User: The target is a methylated-DNA-[protein]-cysteine S-methyltransferase DNA binding domain-containing protein, and the binder is a nanobody.

Target sequence: MSPFTAKVIGIIRTIPPGKVMTYGQIASLAGSPRGARQVARILHSMSKKHKLPWHRVISSKGEISLKDDEQKMALQFEGVKVTNWSINLSQFQYHPDKNA

Starting binder: QVQLVESGGGLVQPGGSLRLSCVASGFTVSSDDIDAMGWFRQAPGKEREGLSRIAMSDPSDTSYSDSVKGRFTISRDNAKNTVYLQMNSLKPEDTAVYYCARQIEYASSGKSTHYWGQGTQVTVSS

Co-folded model of the target and the binder:
């Protein structure tokens, strides 16, 4: 497992219920700000093996995948407001301590 | 097997109150699992809407949608098998089928599973 992959998994695992992070945000925190596509690949390949809360990861525009009812339902269950497949990032985006 | 059974729905006038109950049975949940119960609703011609959630490990860990915040209160019993939704100041737009739901993320498998009740009708009309 590459160091980047390990950091991505670690970051995603820390997202609390009722909060979200973006692919680009995670990539930046893991040391590769241009790695958003690689984060998406890690989620698709590693989520079940590593018990990742994949539903808490969304696009930088605050959007979930079109017609992904499972993700929408999981987020709404945690109290995240989803309107027309969009989420207000100022309210729901998780910002872990950047100095840690 | 596992079952969620809602009760307490009915007809009420605007401004009235109802208390919904959801009894969970047949679940096996360990202390390492992430476990929450909550309420959704669906009105005719509308998308299903999440209303409120309570963590089964911590009854103070609750969330509310903006549409019900301040009017609805979620709570649970000490035995962690019944969840309540106290609905106050009801409006005609609260008319919907209300569903109990449970989400369990099992620590042993990492699998997250949603469970649903059959729903109970709430009608707010004069």
């Amino acid at each position: 497992m590459s160091p980047f992959t390990a950091k991505v998994i670690g970051i995603i695992r820390t997202i609390p219920p009722g909060k979200v992070m973006t692919y680009g945000q995670i990539a930046s925190l893991a040391g590769s700000p241009r790695g958003a596509r690689q984060v998406a690949r890690i989620l698709h390949s590693m989520s079940k093996k590593h018990k990742l809360p994949w539903h808490r990861v969304i696009s930088s525009k605050g959007e979930i995948s079109l017609k992904d009812d499972e993700q929408k339902m999981a987020l709404q269950f945690e109290g995240v407001k989803v309107t027309n497949w969009s989420i207000n990032l100022s309210q729901f985006q998780y910002h872990p301590d950047k100095n840690a | 097997q596992v079952q969620l059974v809602e009760s307490g729905g009915g007809l009420v006038q605007p401004g009235g109150s109802l208390r919904l109950s959801c009894v969970a049975s047949g679940f096996t949940v360990s202390s390492d699992d992430i476990d929450a119960m909550g309420w959704f609703r669906q009105a005719p011609g509308k998308e299903r809407e999440g209303l409120s959630r309570i963590a089964m490990s911590d009854p103070s860990d609750t969330s509310y949608s903006d549409s019900v915040k301040g009017r609805f209160t979620i709570s649970r019993d000490n035995a962690k098998n019944t969840v309540y939704l106290q609905m106050n100041s009801l409006k005609p737009e609260d008319t919907a089928v209300y569903y109990c739901a449970r989400q369990i993320e099992y620590a042993s498998s990492g699998k997250s599973t949603h469970y649903w009740g059959q729903g109970t009708q709430v009608t707010v009309s004069s």

What is the site like?

Reply: It is mostly helical, with the target's hydrophobic Trp54, Met73, Ala74 and Phe77 among charged residues such as Lys48, Lys51, Glu70 and Glu78. Numbering is sequential along each chain, with no antibody scheme. All structures and binding outcomes here are computed, not measured.

User: What happens to affinity when the binder takes arginine 53 to histidine in CDR2, with alanine 101 to valine and alanine 107 to tyrosine in CDR3?

Reply: Predicted affinity falls. Neither design has a reliable pose, so contacts cannot say why. The start remains the parent, the best design so far, on which the next trial builds.

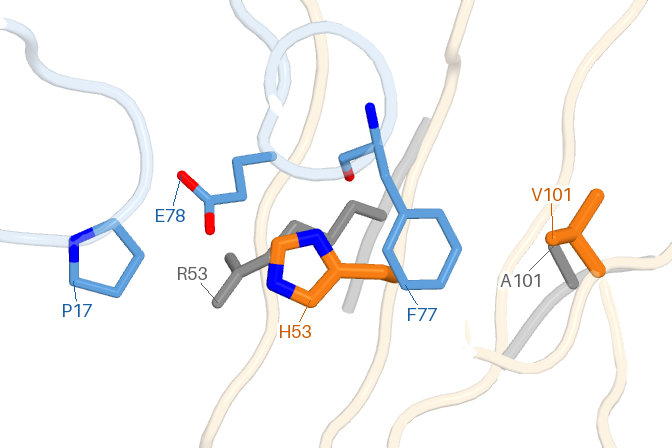
Arginine 53 to histidine and alanine 101 to valine, old side chains gray and new orange, with target Pro17, Phe77 and Glu78 in blue. Dashes in these pictures mark polar contacts in a single prediction; the text follows the consensus of the predictions, so the two can differ.

User: Does the variant with arginine 53 to tyrosine and, in CDR3, serine 109 to tryptophan bind more tightly than the parent?

Reply: No, less tightly, by prediction. With two added aromatic rings its placement is still uncertain, leaving the loss unexplained.

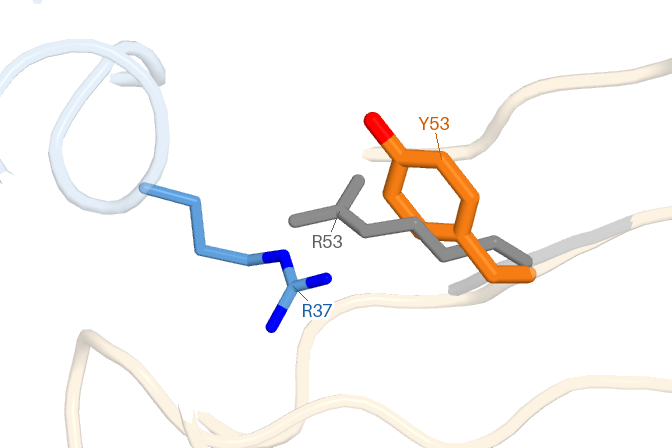
Arginine 53 to tyrosine, with target Arg37 and the parent overlaid on the variant's pose.

User: Weaker or stronger: methionine 37 to arginine in CDR1, with glutamine 103 to asparagine and glycine 110 to glutamine in CDR3?

Reply: Weaker, as modelled. Again there is no dependable interface to interpret, and the parent stays.

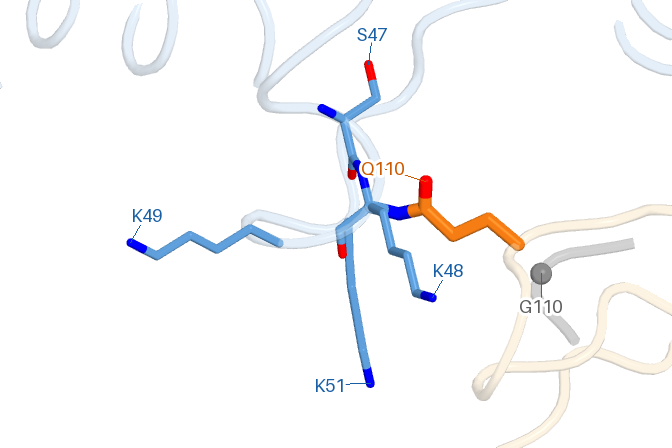
Glycine 110 to glutamine, with target Ser47, Lys48, Lys49 and Lys51 and the parent overlaid on the variant's pose.

User: What happens to affinity with glutamine 103 to methionine and histidine 114 to phenylalanine, both in CDR3?

Reply: Predicted affinity rises sharply, and this becomes the parent. A defined pose emerges, with binder Met103 against target Ala74 and Phe77, and binder Phe114 against those two and Met73. Exchanging polar side chains for hydrophobic ones probably suits this oily patch, though neither replacement can take sole credit.

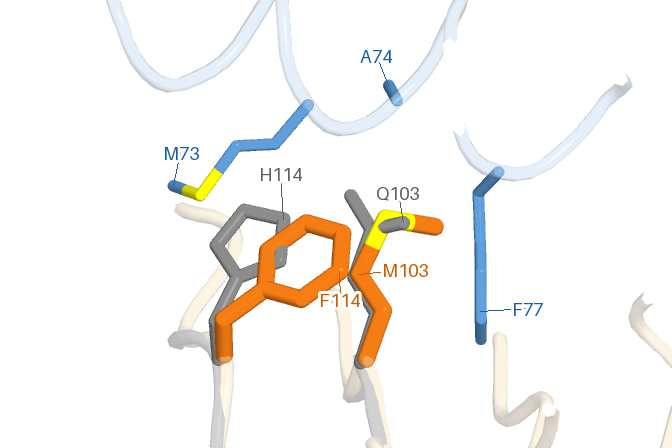
Histidine 114 to phenylalanine and glutamine 103 to methionine, with target Met73, Ala74 and Phe77 and the earlier binder overlaid on the variant's pose.

User: Does binding tighten with aspartate 32 to asparagine in CDR1, plus serine 112 to alanine and phenylalanine 114 to methionine in CDR3?

Reply: No, it is predicted to loosen greatly. In the parent, Asp32 grazes target Lys51, Ser112 hydrogen-bonds to target Glu70, and Phe114 covers the hydrophobic patch. The variant cannot be placed reliably, perhaps because it lacks the hydroxyl, the ring or both.

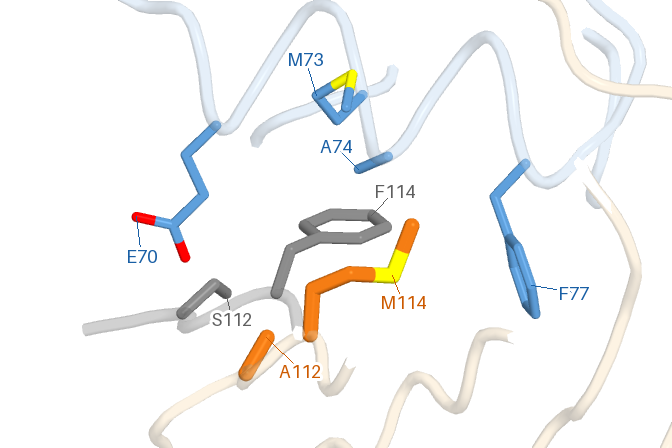
Phenylalanine 114 to methionine and serine 112 to alanine, with target Glu70, Met73, Ala74 and Phe77.

User: Weaker or stronger: the binder with glutamate 105 to leucine in CDR3?

Reply: Much weaker, by prediction. Binder Glu105 only brushes target Trp54, and leucine finds no lasting contact. Binder Arg53 also loses its closeness to the like-charged target Arg56. These changes do not explain so large a drop.

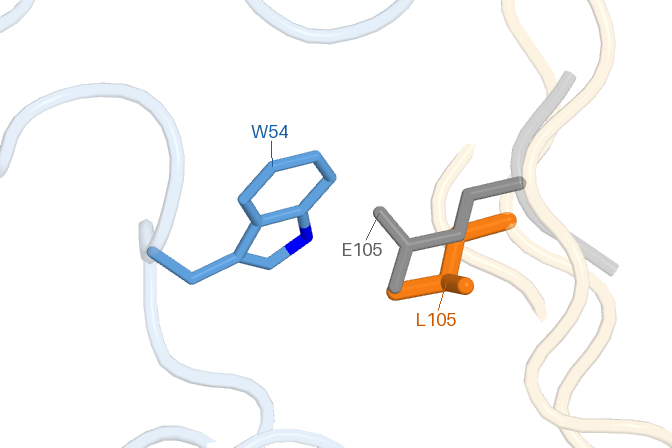
Glutamate 105 to leucine, with target Trp54.

User: How does affinity respond to glycine 38 to aspartate in CDR1 and serine 108 to glutamine in CDR3?

Reply: Computed affinity falls steeply. The parent's Gly38 and Ser108 lightly touch target Phe77 and Lys48 respectively, while the variant's pose is uncertain. A charged group beside the target's ring may be costly, but it is not tested alone.

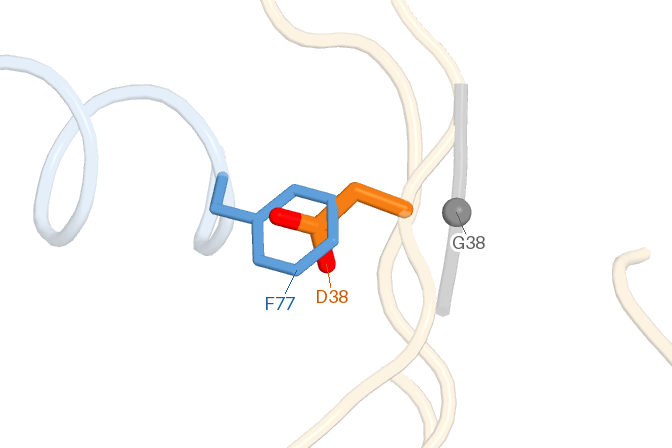
Glycine 38 to aspartate, overlaid on the parent's pose, with target Phe77.

User: Does the variant with glycine 38 to phenylalanine and serine 112 to histidine bind more tightly?

Reply: No, far less tightly in the model, and without a trustworthy pose. Binder position 38 may have little room for any side chain beside target Phe77, and histidine may not reproduce serine's hydrogen bond to target Glu70.

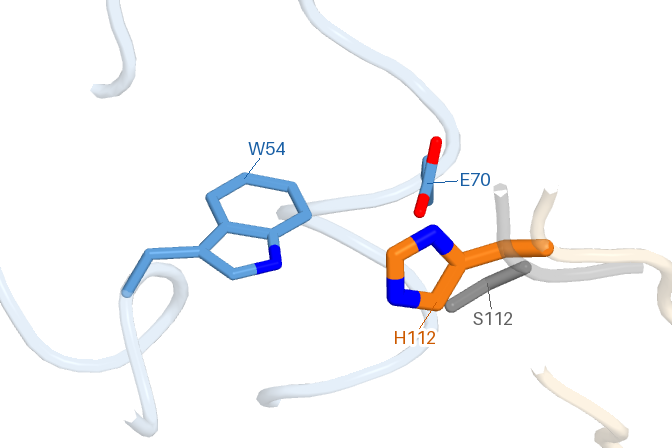
Serine 112 to histidine, overlaid on the parent's pose, with target Trp54 and Glu70.

User: Weaker or stronger: serine 112 to aspartate with phenylalanine 114 to asparagine?

Reply: Far weaker, as predicted, with no clear placement. Plausibly, aspartate repels target Glu70, serine's former partner, while small, polar asparagine covers the hydrophobic patch poorly.

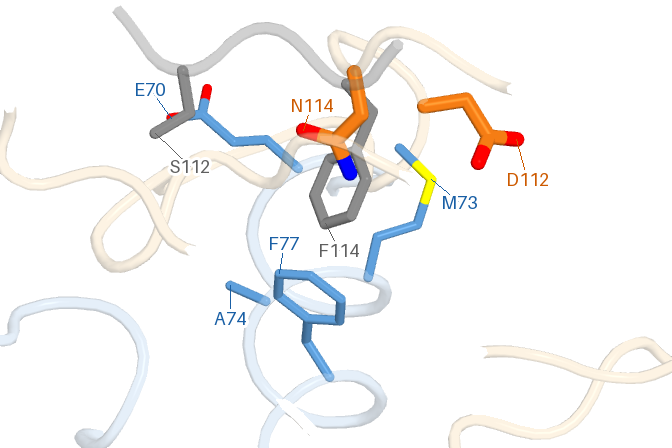
Phenylalanine 114 to asparagine and serine 112 to aspartate, overlaid on the parent's pose, with target Glu70, Met73, Ala74 and Phe77.

User: What happens to affinity with serine 109 to arginine, serine 112 to isoleucine and phenylalanine 114 to histidine?

Reply: Predicted affinity falls sharply. Binder position 109 still skims target Lys48. Ile112 trades serine's bond to target Glu70 for packing against target Trp54 and His55. Binder His114 meets target Glu70 and Met73 but misses Ala74 and Phe77, a likely cost.

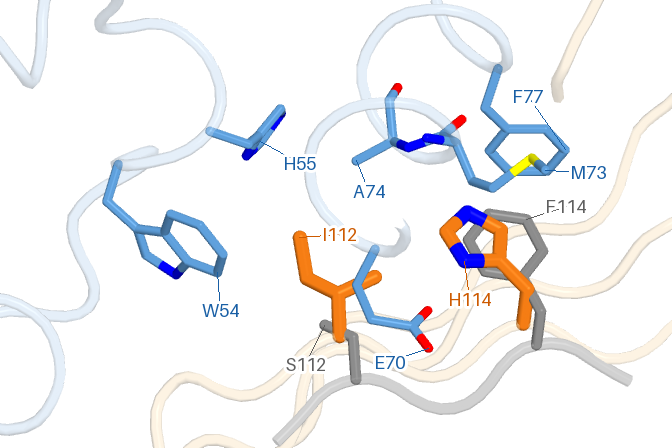
Phenylalanine 114 to histidine and serine 112 to isoleucine, with target Trp54, His55, Glu70, Met73, Ala74 and Phe77.

User: Is binding tighter with alanine 107 to glutamine and serine 109 to glutamate?

Reply: No, it is predicted to be looser. Both old side chains graze target Lys48. The glutamine brushes target Ser47, Lys48 and Lys51, while the glutamate keeps no steady contact. Such faint contacts offer no clear explanation.

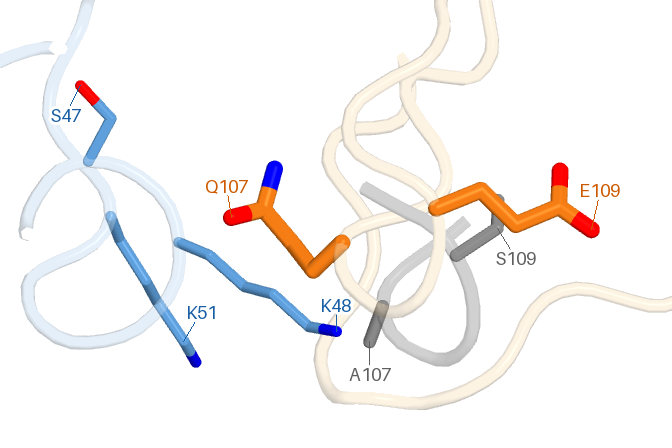
Alanine 107 to glutamine and serine 109 to glutamate, with target Ser47, Lys48 and Lys51.

User: Weaker or stronger: methionine 103 to isoleucine, alanine 107 to tyrosine and phenylalanine 114 to isoleucine?

Reply: Much weaker, as computed, and the pose becomes uncertain. Two side chains resting on target Ala74 and Phe77 change at once. Isoleucine is hydrophobic too, so reach and shape may matter, though the tyrosine could also contribute.

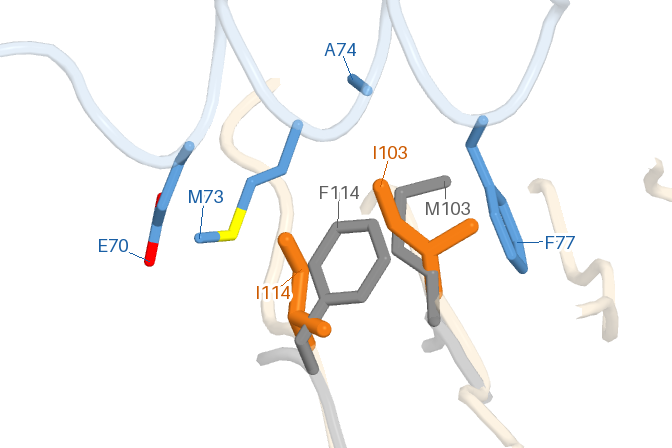
Phenylalanine 114 to isoleucine and methionine 103 to isoleucine, with target Glu70, Met73, Ala74 and Phe77.

User: What do methionine 103 to glycine and alanine 107 to proline do to affinity?

Reply: Modelled affinity drops steeply, with no reliable pose. Glycine removes a side chain that meets target Ala74 and Phe77, and proline may distort CDR3 near target Lys48.

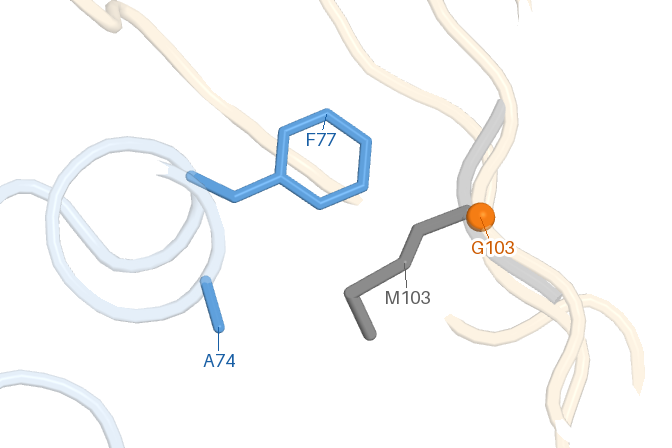
Methionine 103 to glycine, overlaid on the parent's pose, with target Ala74 and Phe77.

User: Does the variant with serine 112 to isoleucine and phenylalanine 114 to isoleucine bind more tightly?

Reply: No, less tightly, by prediction. Binder Ile112 rests on target Trp54 instead of bonding to Glu70, and binder Ile114 reaches only Met73 of the target's patch. Binder Ser63 leaves target Glu78, and binder Arg53 is no longer near target Arg56. Reduced coverage of the patch is a plausible cause.

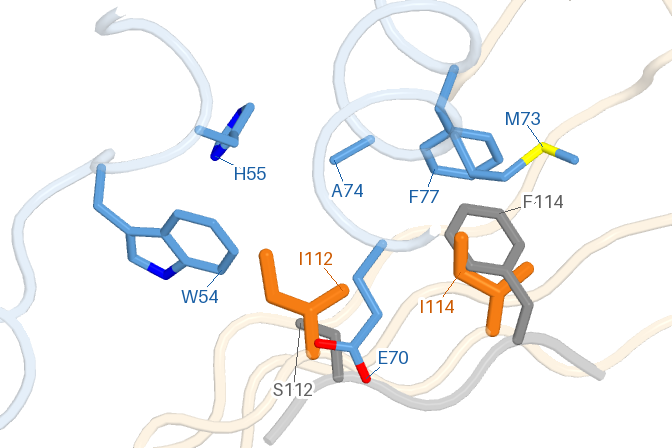
Phenylalanine 114 to isoleucine and serine 112 to isoleucine, with target Trp54, His55, Glu70, Met73, Ala74 and Phe77.

User: Weaker or stronger: methionine 103 to arginine, glutamate 105 to glutamine and serine 112 to isoleucine?

Reply: Stronger, as modelled, so all three join Phe114 in the new parent. Binder Arg103 keeps methionine's contacts with target Ala74 and Phe77, presumably through its long hydrocarbon stem. Position 105 shifts its light touch from target Trp54 to Lys51, and Ile112 gives up the bond to target Glu70 to lie against Trp54. Binder Ile34 and Arg48 gain contacts with target Lys51 and Met73 respectively. The replacements' contributions cannot be separated.

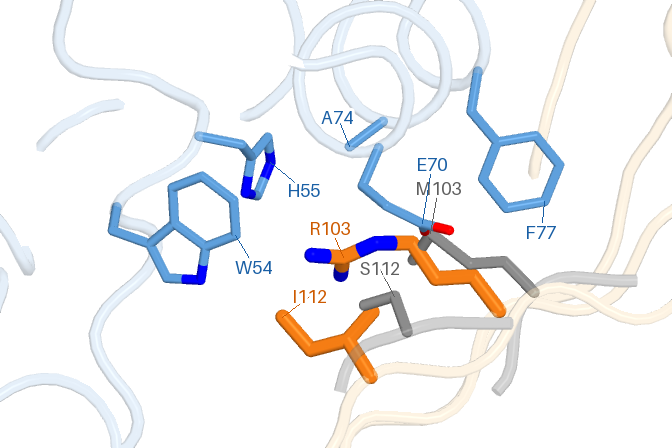
Methionine 103 to arginine and serine 112 to isoleucine, with target Trp54, His55, Glu70, Ala74 and Phe77.

User: What happens to affinity when phenylalanine 114 to tryptophan is introduced?

Reply: Predicted affinity rises, and this becomes the parent. Tryptophan still covers target Met73, Ala74 and Phe77 and adds a hydrogen bond to Glu70. An aromatic ring bearing an NH donor seems well suited to an oily patch with an acidic edge. Elsewhere, binder Arg103 gains a salt bridge with target Glu70, binder Arg53 packs against target Glu78, and binder Ser63 hydrogen-bonds to that residue's backbone, while binder Arg48 leaves target Met73.

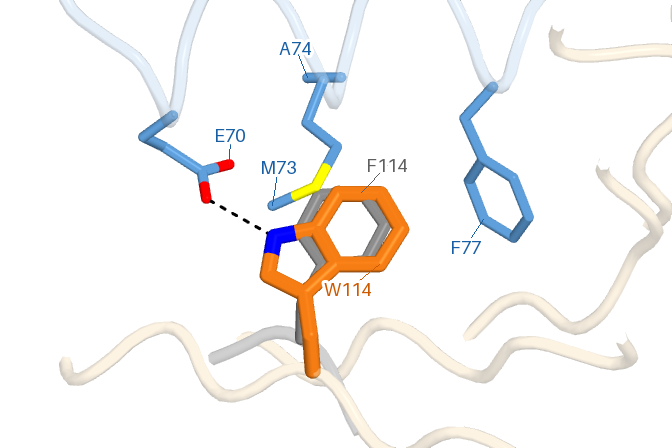
Phenylalanine 114 to tryptophan, with target Glu70, Met73, Ala74 and Phe77.

User: Does binding tighten with alanine 36 to valine in CDR1 and arginine 103 to isoleucine?

Reply: No, it is predicted to loosen greatly, with no dependable pose. Isoleucine cannot form arginine's salt bridge to target Glu70, and valine may crowd target Phe77 where alanine fits. Either could be responsible.

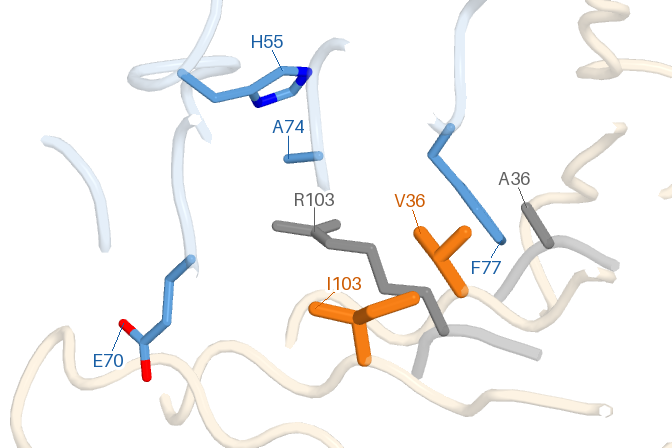
Arginine 103 to isoleucine and alanine 36 to valine, with target His55, Glu70, Ala74 and Phe77.

User: Which design is best overall?

Reply: The one carrying Arg103, Gln105, Ile112 and Trp114. It has a confident modelled interface and is predicted to bind far better than the start.

Final binder: QVQLVESGGGLVQPGGSLRLSCVASGFTVSSDDIDAMGWFRQAPGKEREGLSRIAMSDPSDTSYSDSVKGRFTISRDNAKNTVYLQMNSLKPEDTAVYYCARRIQYASSGKITWYWGQGTQVTVSS

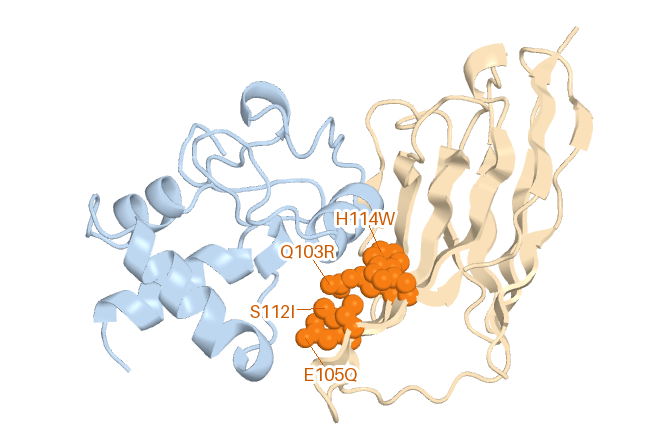
The whole final complex, target pale blue and binder pale orange, with side chains that differ from the start as orange spheres.

User: What does this target want from a binder?

Reply: The predictions favor covering target Met73, Ala74 and Phe77 while giving Glu70 polar partners. At binder position 114 that means a large aromatic, with tryptophan beating phenylalanine in a direct comparison. At 103 it means a long, flexible side chain: methionine packs there, and arginine can also form a salt bridge. Binder Gln105 and Ile112, which ends up against target Glu70, are compatible, but their separate value is unknown.

Around this core, the binder's Ala36 and framework Phe40 and Trp116 help cover the patch. Binder Asp32 and Ile34 meet target Lys51, binder Arg53 and Ser63 meet target Pro17 and Glu78, and binder Asp66 hydrogen-bonds to target Gln91.

The predictions argue against leucine at binder position 105. They also disfavor smaller side chains at 114, short or branched ones at 103, added bulk at 36 or 38, and replacing Arg53, although those warnings all come from combined replacements.